Engineer: The target is a DUF3168 domain-containing protein: MFEIKDNYLAAGDALTQLLEPLVMSQKLKKVYQANELSEVDERSQITPAAHVLYMGDMLADTAQGGNTSQIKQTWLVVLACRLSIHEGQAGELLVSLLNAIVGKFIAVDGQMLGPFVRVNSPIKPRFTKSHGYYPVAVSVQLRFKTS
The starting nanobody, numbered sequentially like the target, is: DVQLVESGGGLVQAGGSLRVSCAASGRTSSIGAVGWFRQAPGKEREFVAAIFWITGNTYYADSVKGRFTISRDSAKNTVYLQMNSLKPEDTAVYYCAAGNRRSIGLFTDPENYNYWGQGTQVTVSS

Here is the predicted structure of the unmutated complex.
Amino acid sequence: MFEIKDNYLAAGDALTQLLEPLVMSQKLKKVYQANELSEVDERSQITPAAHVLYMGDMLADTAQGGNTSQIKQTWLVVLACRLSIHEGQAGELLVSLLNAIVGKFIAVDGQMLGPFVRVNSPIKPRFTKSHGYYPVAVSVQLRFKTS
Amino acid sequence: DVQLVESGGGLVQAGGSLRVSCAASGRTSSIGAVGWFRQAPGKEREFVAAIFWITGNTYYADSVKGRFTISRDSAKNTVYLQMNSLKPEDTAVYYCAAGNRRSIGLFTDPENYNYWGQGTQVTVSS
């Protein structure tokens, strides 16, 4: 189990890096991280894009006199497509996105982080005049020890 | 902020080898990728090679593939570009660039790199 050292949100960087092959194959143009969906600048974003968002955590268990916690973090990965350009592509992009992250591990700072497990998204797809937003959600178990 | 300093440039004969270095300092924990770009007089800046910090994956322009090797010494926060079988066409100022680990874009696009070094001259004589 990955142990958090200096970055409680290291799983966001991990998810971002798991999506690297989709950018390199030009299925996605960009991967962003945001604190909340409202931070997405619809006009300036480069699409198709993925936005990686932290959705909080839950305590699973506490050990070692209460200073060590097993936590489950929930992360949202939102596919963003321009409706006028990406006609009919969102379904295939969602499959590619899910295949890149679900069940996957990645080494971060010498430790394996993962697996990312698919969970129900707390947010539904949304559409504006120009863009479609397709959220998927994953969880990951981590360990954190307070000093 | 990240500071990048290139070194190791110089004059070399065609067919020779040279290694340039990029030393990173400052908030180096925020680095997601390091790329090398080059610019010859009268030409546009072009992608040479990149290494991704977390995955260790490396990428090369077709013009240098098989001749150049990008590598990293994580203990020193230093990225190297080993250039072998040098040609006069490799003559350029070589720039090191770093991208933030919070995002990924196409590694060949300079706009996906947030920090740039001052450059080091490489001259390959025929």
């Amino acid at each position: 189990m990955f142990e958090i050292k200096d970055n409680y949100l290291a799983a966001g960087d991990a998810l971002t890096q798991l999506l690297e092959p989709l950018v390199m194959s030009q299925k996605l143009k960009k991967v962003y991280q945001a604190n909340e969906l409202s931070e997405v600048d619809e006009r300036s974003q480069i699409t198709p894009a993925a936005h990686v968002l932290y959705m909080g955590d839950m305590l699973a268990d506490t050990a070692q006199g209460g200073n060590t916690s097993q936590i489950k973090q929930t992360w949202l990965v939102v596919l963003a497509c321009r409706l006028s350009i990406h006609e009919g592509q969102a379904g295939e992009l969602l499959v590619s996105l899910l295949n890149a992250i679900v069940g996957k591990f990645i080494a971060v700072d010498g430790q394996m982080l993962g697996p990312f497990v698919r969970v129900n998204s707390p947010i539904k797809p949304r559409f504006t005049k120009s863009h479609g937003y397709y959220p998927v959600a994953v969880s990951v178990q981590l360990r954190f020890k307070t000093s | 902020d990240v500071q990048l300093v290139e070194s190791g440039g110089g004059l070399v004969q065609a067919g020779g080898s040279l290694r340039v270095s990029c030393a990173a300092s400052g908030r180096t924990s925020s680095i997601g990728a390091v790329g090398w770009f080059r610019q010859a007089p009268g030409k546009e800046r072009e992608f040479v090679a990149a290494i991704f910090w977390i995955t260790g994956n490396t990428y090369y322009a077709d013009s240098v593939k098989g001749r150049f090797t990008i590598s990293r010494d994580s203990a020193k926060n230093t990225v190297y570009l080993q250039m072998n079988s040098l040609k006069p066409e490799d003559t350029a100022v070589y720039y090191c660039a770093a991208g933030n680990r919070r995002s990924i874009g196409l590694f060949t696009d300079p706009e996906n790199y947030n920090y740039w070094g001052q450059g080091t001259q490489v001259t390959v004589s025929s």

Analyst: All structures and binding changes here are computed predictions, not measurements.

Engineer: What does p.Phe52Tyr + p.Ile54Val + p.Asn112Thr do to the binder's affinity? Phe52 rests against target Glu20 and Met24, Ile54 against target Gln17 and Ile106, and Asn112 hydrogen-bonds to target Lys30.

Analyst: It reduces predicted affinity, so the start remains the reference, the design each candidate builds on. Tyr52 meets target Gln17 and Glu20, Val54 moves to target Asp13, and Thr112 only grazes Lys30. Binder Thr55 and Asn57 also lose their hydrogen bonds to Glu20, which may contribute.

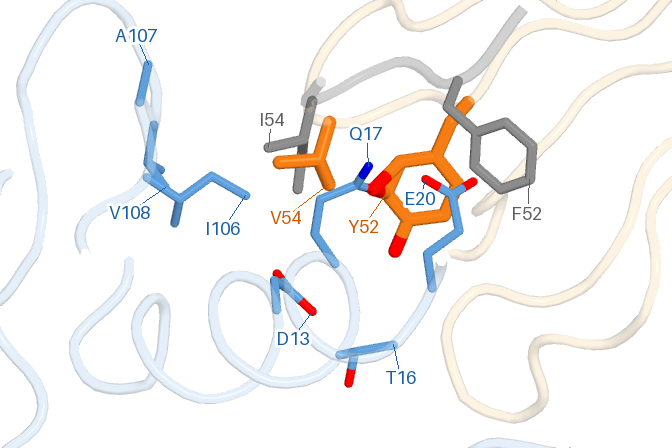
Binder p.Phe52Tyr + p.Ile54Val, with old side chains gray, new ones orange, and target residues including Asp13, Gln17 and Glu20 blue. Here and below, any dashes link polar atoms that lie close in one sampled model; the text counts only contacts that most of the models share.

Engineer: Does p.Asn57Ile + p.Ile104Val help, hurt or neither? Asn57 hydrogen-bonds to target Glu20; Ile104 contacts target Thr16, Gln17, Glu20 and Val23 and pairs backbones with Val31.

Analyst: It is predicted to be about neutral, and the reference stays. Ile57 reaches target Ile106, while Val104 keeps Thr16 and the backbone hydrogen bond, which perhaps matter more than isoleucine's extra reach.

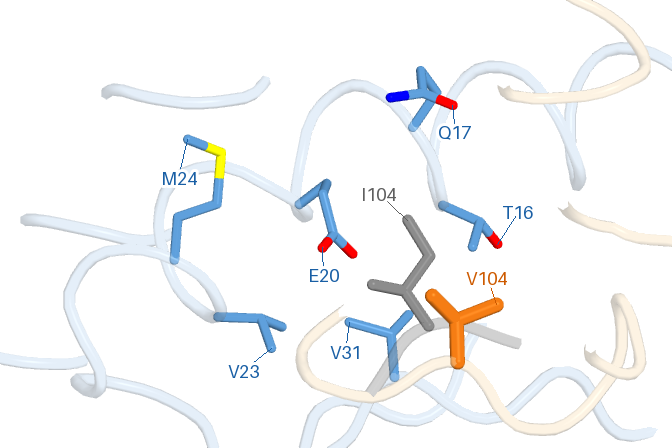
Binder p.Ile104Val with target Thr16, Glu20 and Val31.

Engineer: What is the expected effect of p.Ile54Thr + p.Tyr59Trp + p.Arg102Ala? Ile54 touches target Gln17 and Ile106, Tyr59 target Glu20 and Met24, and Arg102 target Gln33.

Analyst: Little effect is expected, so none is kept. The pose shifts, Thr54 hydrogen-bonds to target Asp13, and Trp59 makes scant contact. Ala102 retains a backbone bond to Gln33, which may explain the tolerance for losing arginine.

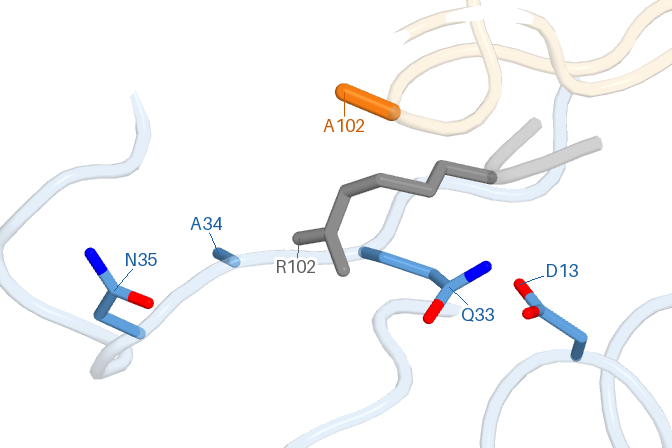
Binder p.Arg102Ala with target Gln33, Ala34 and Asn35.

Engineer: Characterise p.Arg102Tyr + p.Ile104Val, where the old residues pair backbones with target Gln33 and Val31.

Analyst: Modelled binding is essentially unchanged, and the reference stays. Both bonds survive, presumably because main-chain pairing accepts varied side chains.

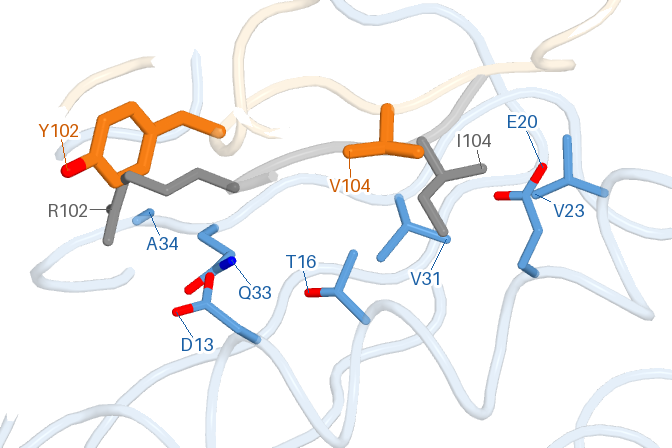
Binder p.Arg102Tyr + p.Ile104Val with target Thr16, Val31 and Gln33.

Engineer: Would p.Ile54Thr + p.Asn57Ile + p.Gly105Ser compromise the hold? Ile54 contacts target Gln17 and Ile106, Asn57 bonds to target Glu20, and Gly105 skims target Val23, Met24, Lys29 and Lys30.

Analyst: Yes, severely in the prediction, so it is discarded. No reliable pose emerges. The first two substitutions appear in neutral candidates, so suspicion falls on Ser105: the loop may need glycine's small size or flexibility.

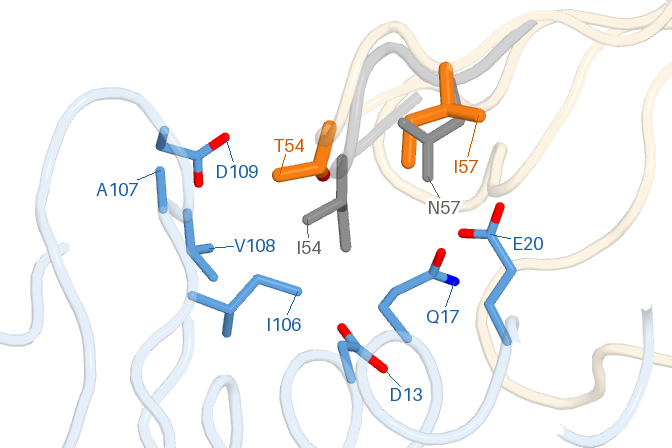
Binder p.Ile54Thr + p.Asn57Ile laid onto the reference pose, with target Gln17, Glu20 and Ile106.

Engineer: Weaker or stronger with p.Asn57Tyr + p.Tyr59Met? Both old residues hydrogen-bond to target Glu20.

Analyst: Predicted far weaker, and not kept. The binder cannot be placed with confidence. Methionine cannot replace tyrosine's hydroxyl bond and Tyr57 may crowd the site, though no contacts confirm this.

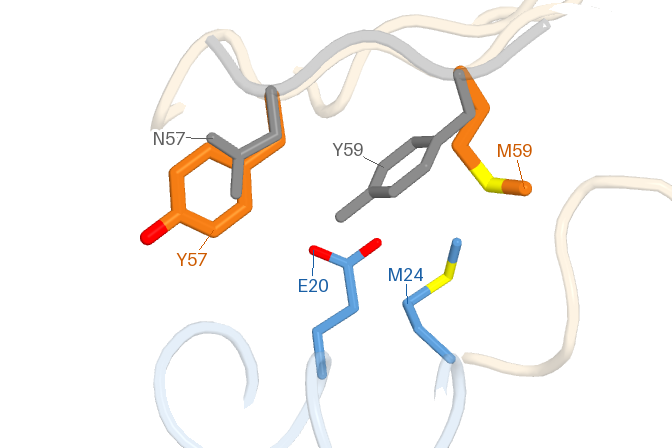
Binder p.Asn57Tyr + p.Tyr59Met with target Glu20 and Met24.

Engineer: What does p.Ile54Phe + p.Ser103Phe do to affinity? Ile54 lies against target Gln17 and Ile106; Ser103 brushes target Thr16 and Lys30 through Tyr32.

Analyst: It raises predicted affinity and becomes the reference. Phe54, in CDR2, adds target Val108, while Phe103 hardly engages. Fuller coverage of the hydrophobic strand residues by Phe54 is the likelier explanation.

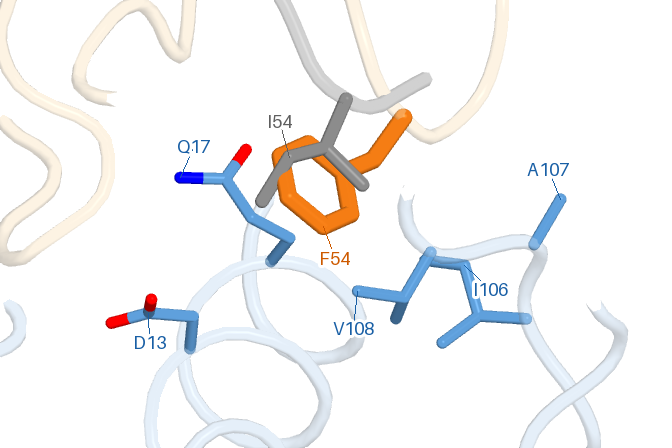
Binder p.Ile54Phe with target Gln17, Ile106 and Val108.

Engineer: Rate p.Gly32Asp + p.Arg101Leu + p.Phe103Leu. Gly32 and Phe103 graze the target around Gln17; Arg101 contacts target Asp13 and Gln17 and salt-bridges to Asp109.

Analyst: It hurts predicted binding badly and is dropped. No pose is dependable, but adding negative charge and removing positive charge near an acidic surface plausibly causes repulsion.

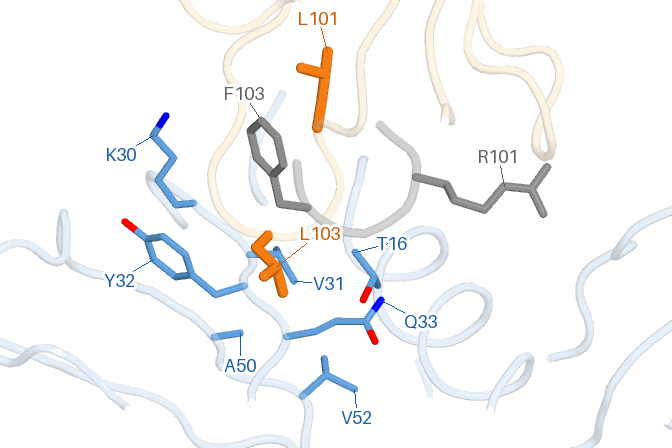
Binder p.Arg101Leu + p.Phe103Leu laid onto the reference pose, with target Thr16, Val31 and Gln33.

Engineer: What should I expect from p.Phe54Gly + p.Arg102Tyr? Phe54 covers target Gln17, Ile106 and Val108; Arg102 leans on target Gln33.

Analyst: Greatly diminished binding is expected, so the reference stands. Placement becomes uncertain. Since Tyr102 is tolerated earlier, losing the Phe54 ring is the probable cause.

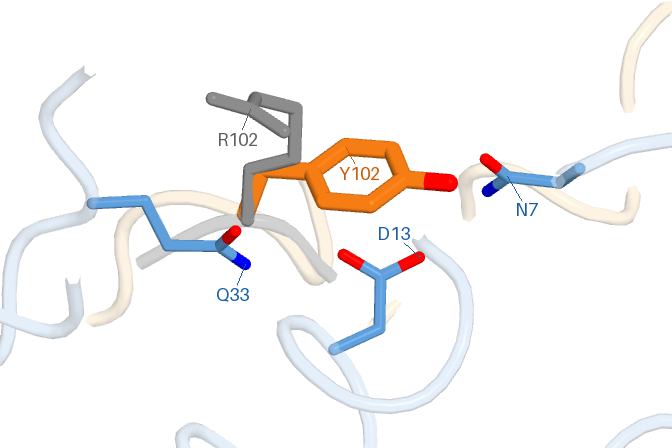
Binder p.Arg102Tyr laid onto the reference pose, with target Asn7, Asp13 and Gln33.

Engineer: Characterise p.Gly32Phe + p.Phe52Tyr + p.Phe103Ser. Gly32 and Phe103 sit loosely near target Gln17, and Phe52 contacts target Glu20 and Met24.

Analyst: Computed binding improves, making this the reference. Phe32, in CDR1, covers the target helix at Asp13, Thr16 and Gln17, and Tyr52 meets Gln17 and Glu20. Ser103 hydrogen-bonds to target Lys30 and touches target Tyr32, while binder Phe54 gains target Ala10, Asp13 and Ala14. Broader helix coverage may be responsible, but no substitution is isolated.

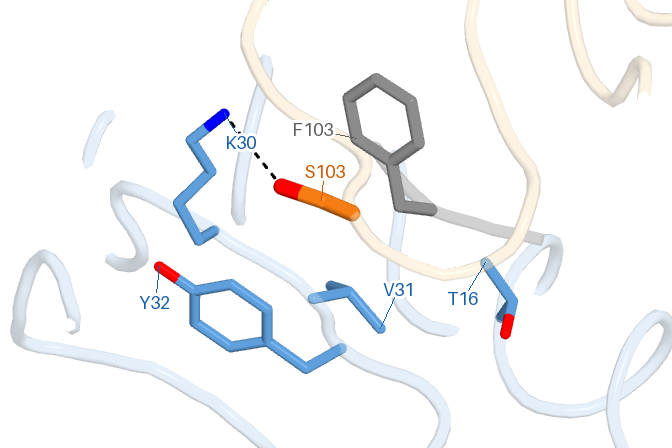
Binder p.Phe103Ser with target Lys30 and Tyr32.

Engineer: Would p.Phe54Tyr + p.Ile104Val compromise the hold? Phe54 nestles among target Ala10, Asp13, Ala14, Ile106 and Val108; Ile104 meets target Thr16 and Val31.

Analyst: Yes, the predicted loss is large, and the pair is dropped. Val104 keeps both contacts, but Tyr54 retains only Asp13. Its hydroxyl probably suits this mostly nonpolar patch poorly.

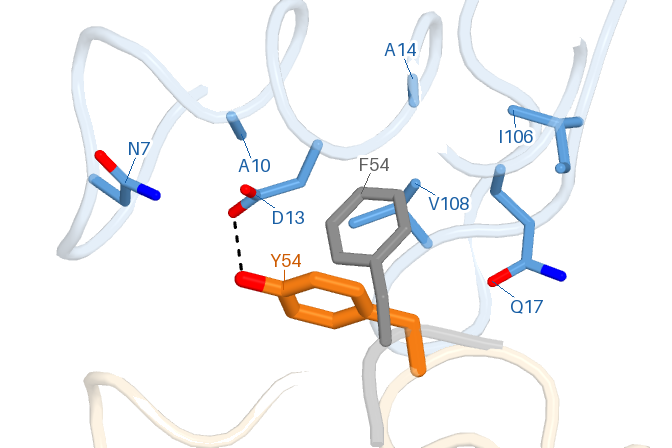
Binder p.Phe54Tyr with target Ala10, Asp13, Ile106 and Val108.

Engineer: Weaker or stronger with p.Phe54Leu + p.Thr55Ser? Phe54 occupies that same patch, and Thr55 both touches and hydrogen-bonds to target Gln17.

Analyst: Much weaker in the model, so neither is kept. Leu54 reaches only target Asp13 and Val108; Ser55 keeps the bond without the packing. The smaller side chains likely leave gaps.

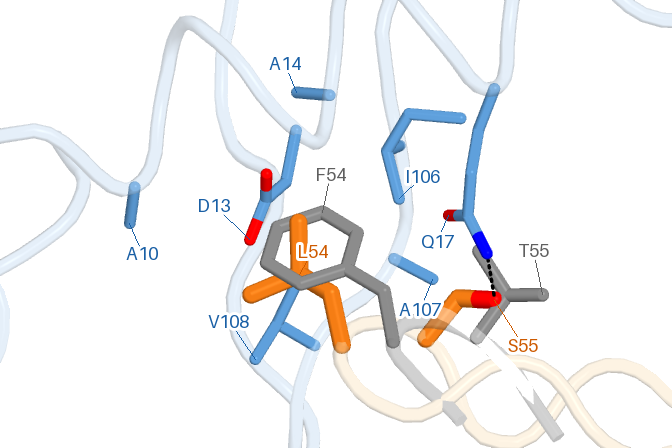
Binder p.Phe54Leu + p.Thr55Ser with target Asp13, Gln17 and Val108.

Engineer: What does p.Gly105Ser + p.Asn112Ser do to affinity? Gly105 skims target Val23, Lys29 and Lys30, and Asn112 hydrogen-bonds to that Lys30.

Analyst: It sharply reduces predicted affinity and is discarded. Ser105 again accompanies an unresolved pose, suggesting that glycine matters, although shortening residue 112 could contribute.

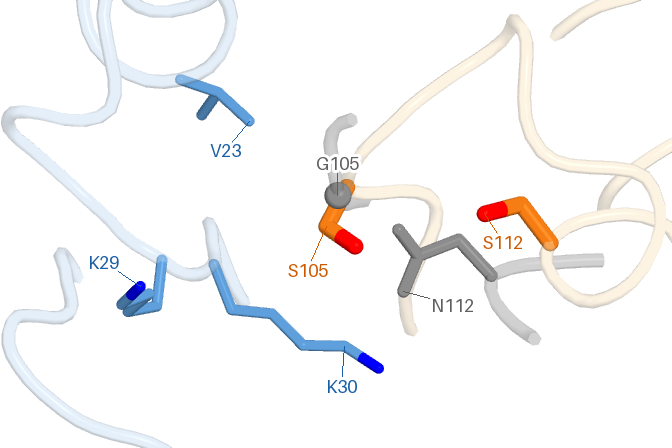
Binder p.Gly105Ser + p.Asn112Ser with target Val23, Lys29 and Lys30.

Engineer: Rate p.Tyr52Arg + p.Ile104Val. Tyr52 lies against target Gln17 and Glu20; Ile104 meets target Thr16 and Val31.

Analyst: It helps predicted binding, and both enter the reference. Arg52 keeps Gln17 and salt-bridges to Glu20, although binder Tyr59 loses its bond there. Val104 preserves its contacts, so charge pairing seems the likelier benefit.

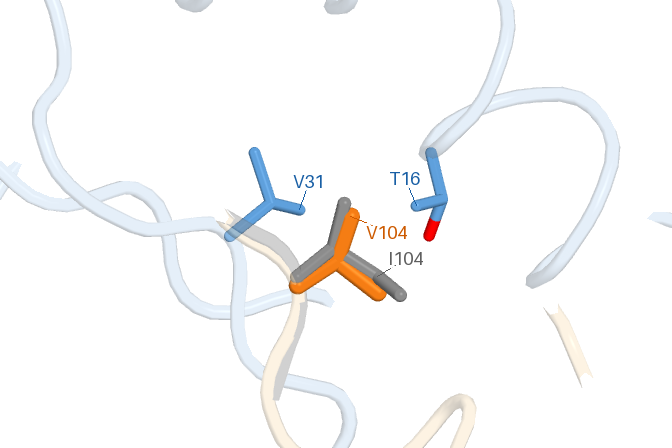
Binder p.Ile104Val with target Thr16 and Val31.

Engineer: What is expected of p.Asn57Ile + p.Val104Ile? Asn57 now just brushes target Gln17, and Val104 contacts target Thr16 and Val31.

Analyst: Diminished binding is expected, so the reference stays. Ile57 settles against Gln17, Ile104 keeps the same partners, and binder Leu106 loses target Val23. These contacts do not clearly explain the decline.

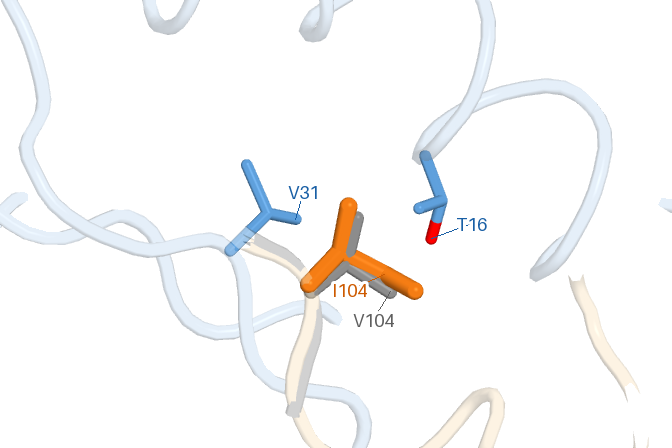
Binder p.Val104Ile with target Thr16 and Val31.

Engineer: Characterise p.Phe54Leu + p.Asn57Asp. Phe54 spans the target patch around Ala14 and Ile106; Asn57 grazes target Gln17.

Analyst: Modelled binding is heavily impaired, and neither is kept. Leu54 loses target Ala10, Ala14 and Ile106, again suggesting a poor fit. Asp57 finds no stable partner and may be repelled by target Glu20.

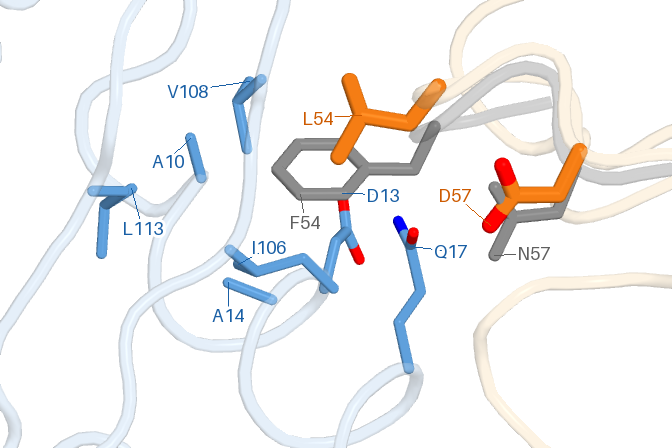
Binder p.Phe54Leu + p.Asn57Asp with target Ala14, Gln17 and Ile106.

Engineer: Would p.Phe54Val + p.Val104Ile + p.Phe107Leu compromise the hold? Phe54 fills that patch, Val104 meets target Thr16 and Val31, and Phe107 touches target Met24.

Analyst: Yes, the predicted hold is far poorer, and the reference stands. Ile104 and Leu107 keep their partners, but Val54 scarcely reaches the target, making the missing ring there the main suspect.

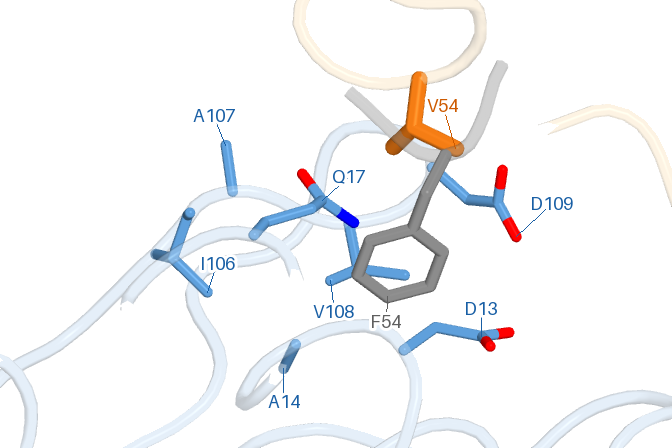
Binder p.Phe54Val with target Gln17, Ile106 and Val108.

Engineer: Weaker or stronger with p.Arg52Lys + p.Val104Glu? Arg52 engages target Gln17 and Glu20, and Val104 target Thr16 and Val31.

Analyst: Predicted far weaker, and dropped. Those contacts persist, though binder Thr55 loses its bond to Gln17, so the cause is unclear. Glu104 may be costly to bury near Glu20, or lysine may replace arginine imperfectly.

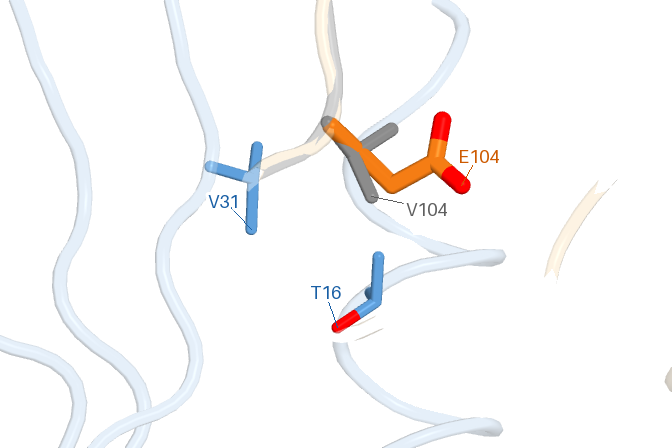
Binder p.Val104Glu with target Thr16 and Val31.

Engineer: Which design is best overall?

Analyst: The one carrying p.Gly32Phe + p.Phe52Arg + p.Ile54Phe + p.Ile104Val, predicted to be far better than the start, with a confidently modelled interface: DVQLVESGGGLVQAGGSLRVSCAASGRTSSIFAVGWFRQAPGKEREFVAAIRWFTGNTYYADSVKGRFTISRDSAKNTVYLQMNSLKPEDTAVYYCAAGNRRSVGLFTDPENYNYWGQGTQVTVSS

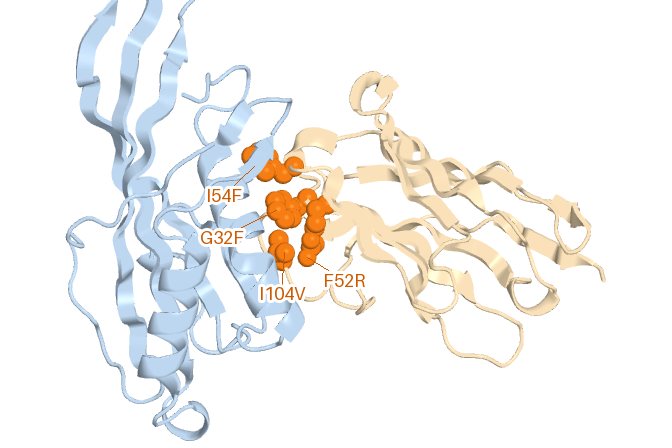
The final complex, target pale blue and binder pale orange, with side chains differing from the start as orange spheres.

Engineer: What does this target want from a binder?

Analyst: The predictions most consistently favor phenylalanine at binder position 54, bridging target Ala10 and Ala14 on the helix and Ile106 and Val108 on the strand. Along that helix, they favor an aromatic binder Phe32, Thr55 bonding to target Gln17, and positive Arg52 and Arg101 facing target Glu20 and Asp13.

In CDR3, they favor backbone pairing from positions 102 and 104 to target Gln33 and Val31, with a compact nonpolar side chain at 104. Polar Ser103 and Asn112 bond to target Lys30, while the binder's hydrophobic Leu106 and Phe107 cover target Met24.

They disfavor shrinking binder Phe54 or giving it a hydroxyl, serine at 105, and acidic residues at 32, 57 or 104. Every candidate combines substitutions, so each single-position preference remains an inference.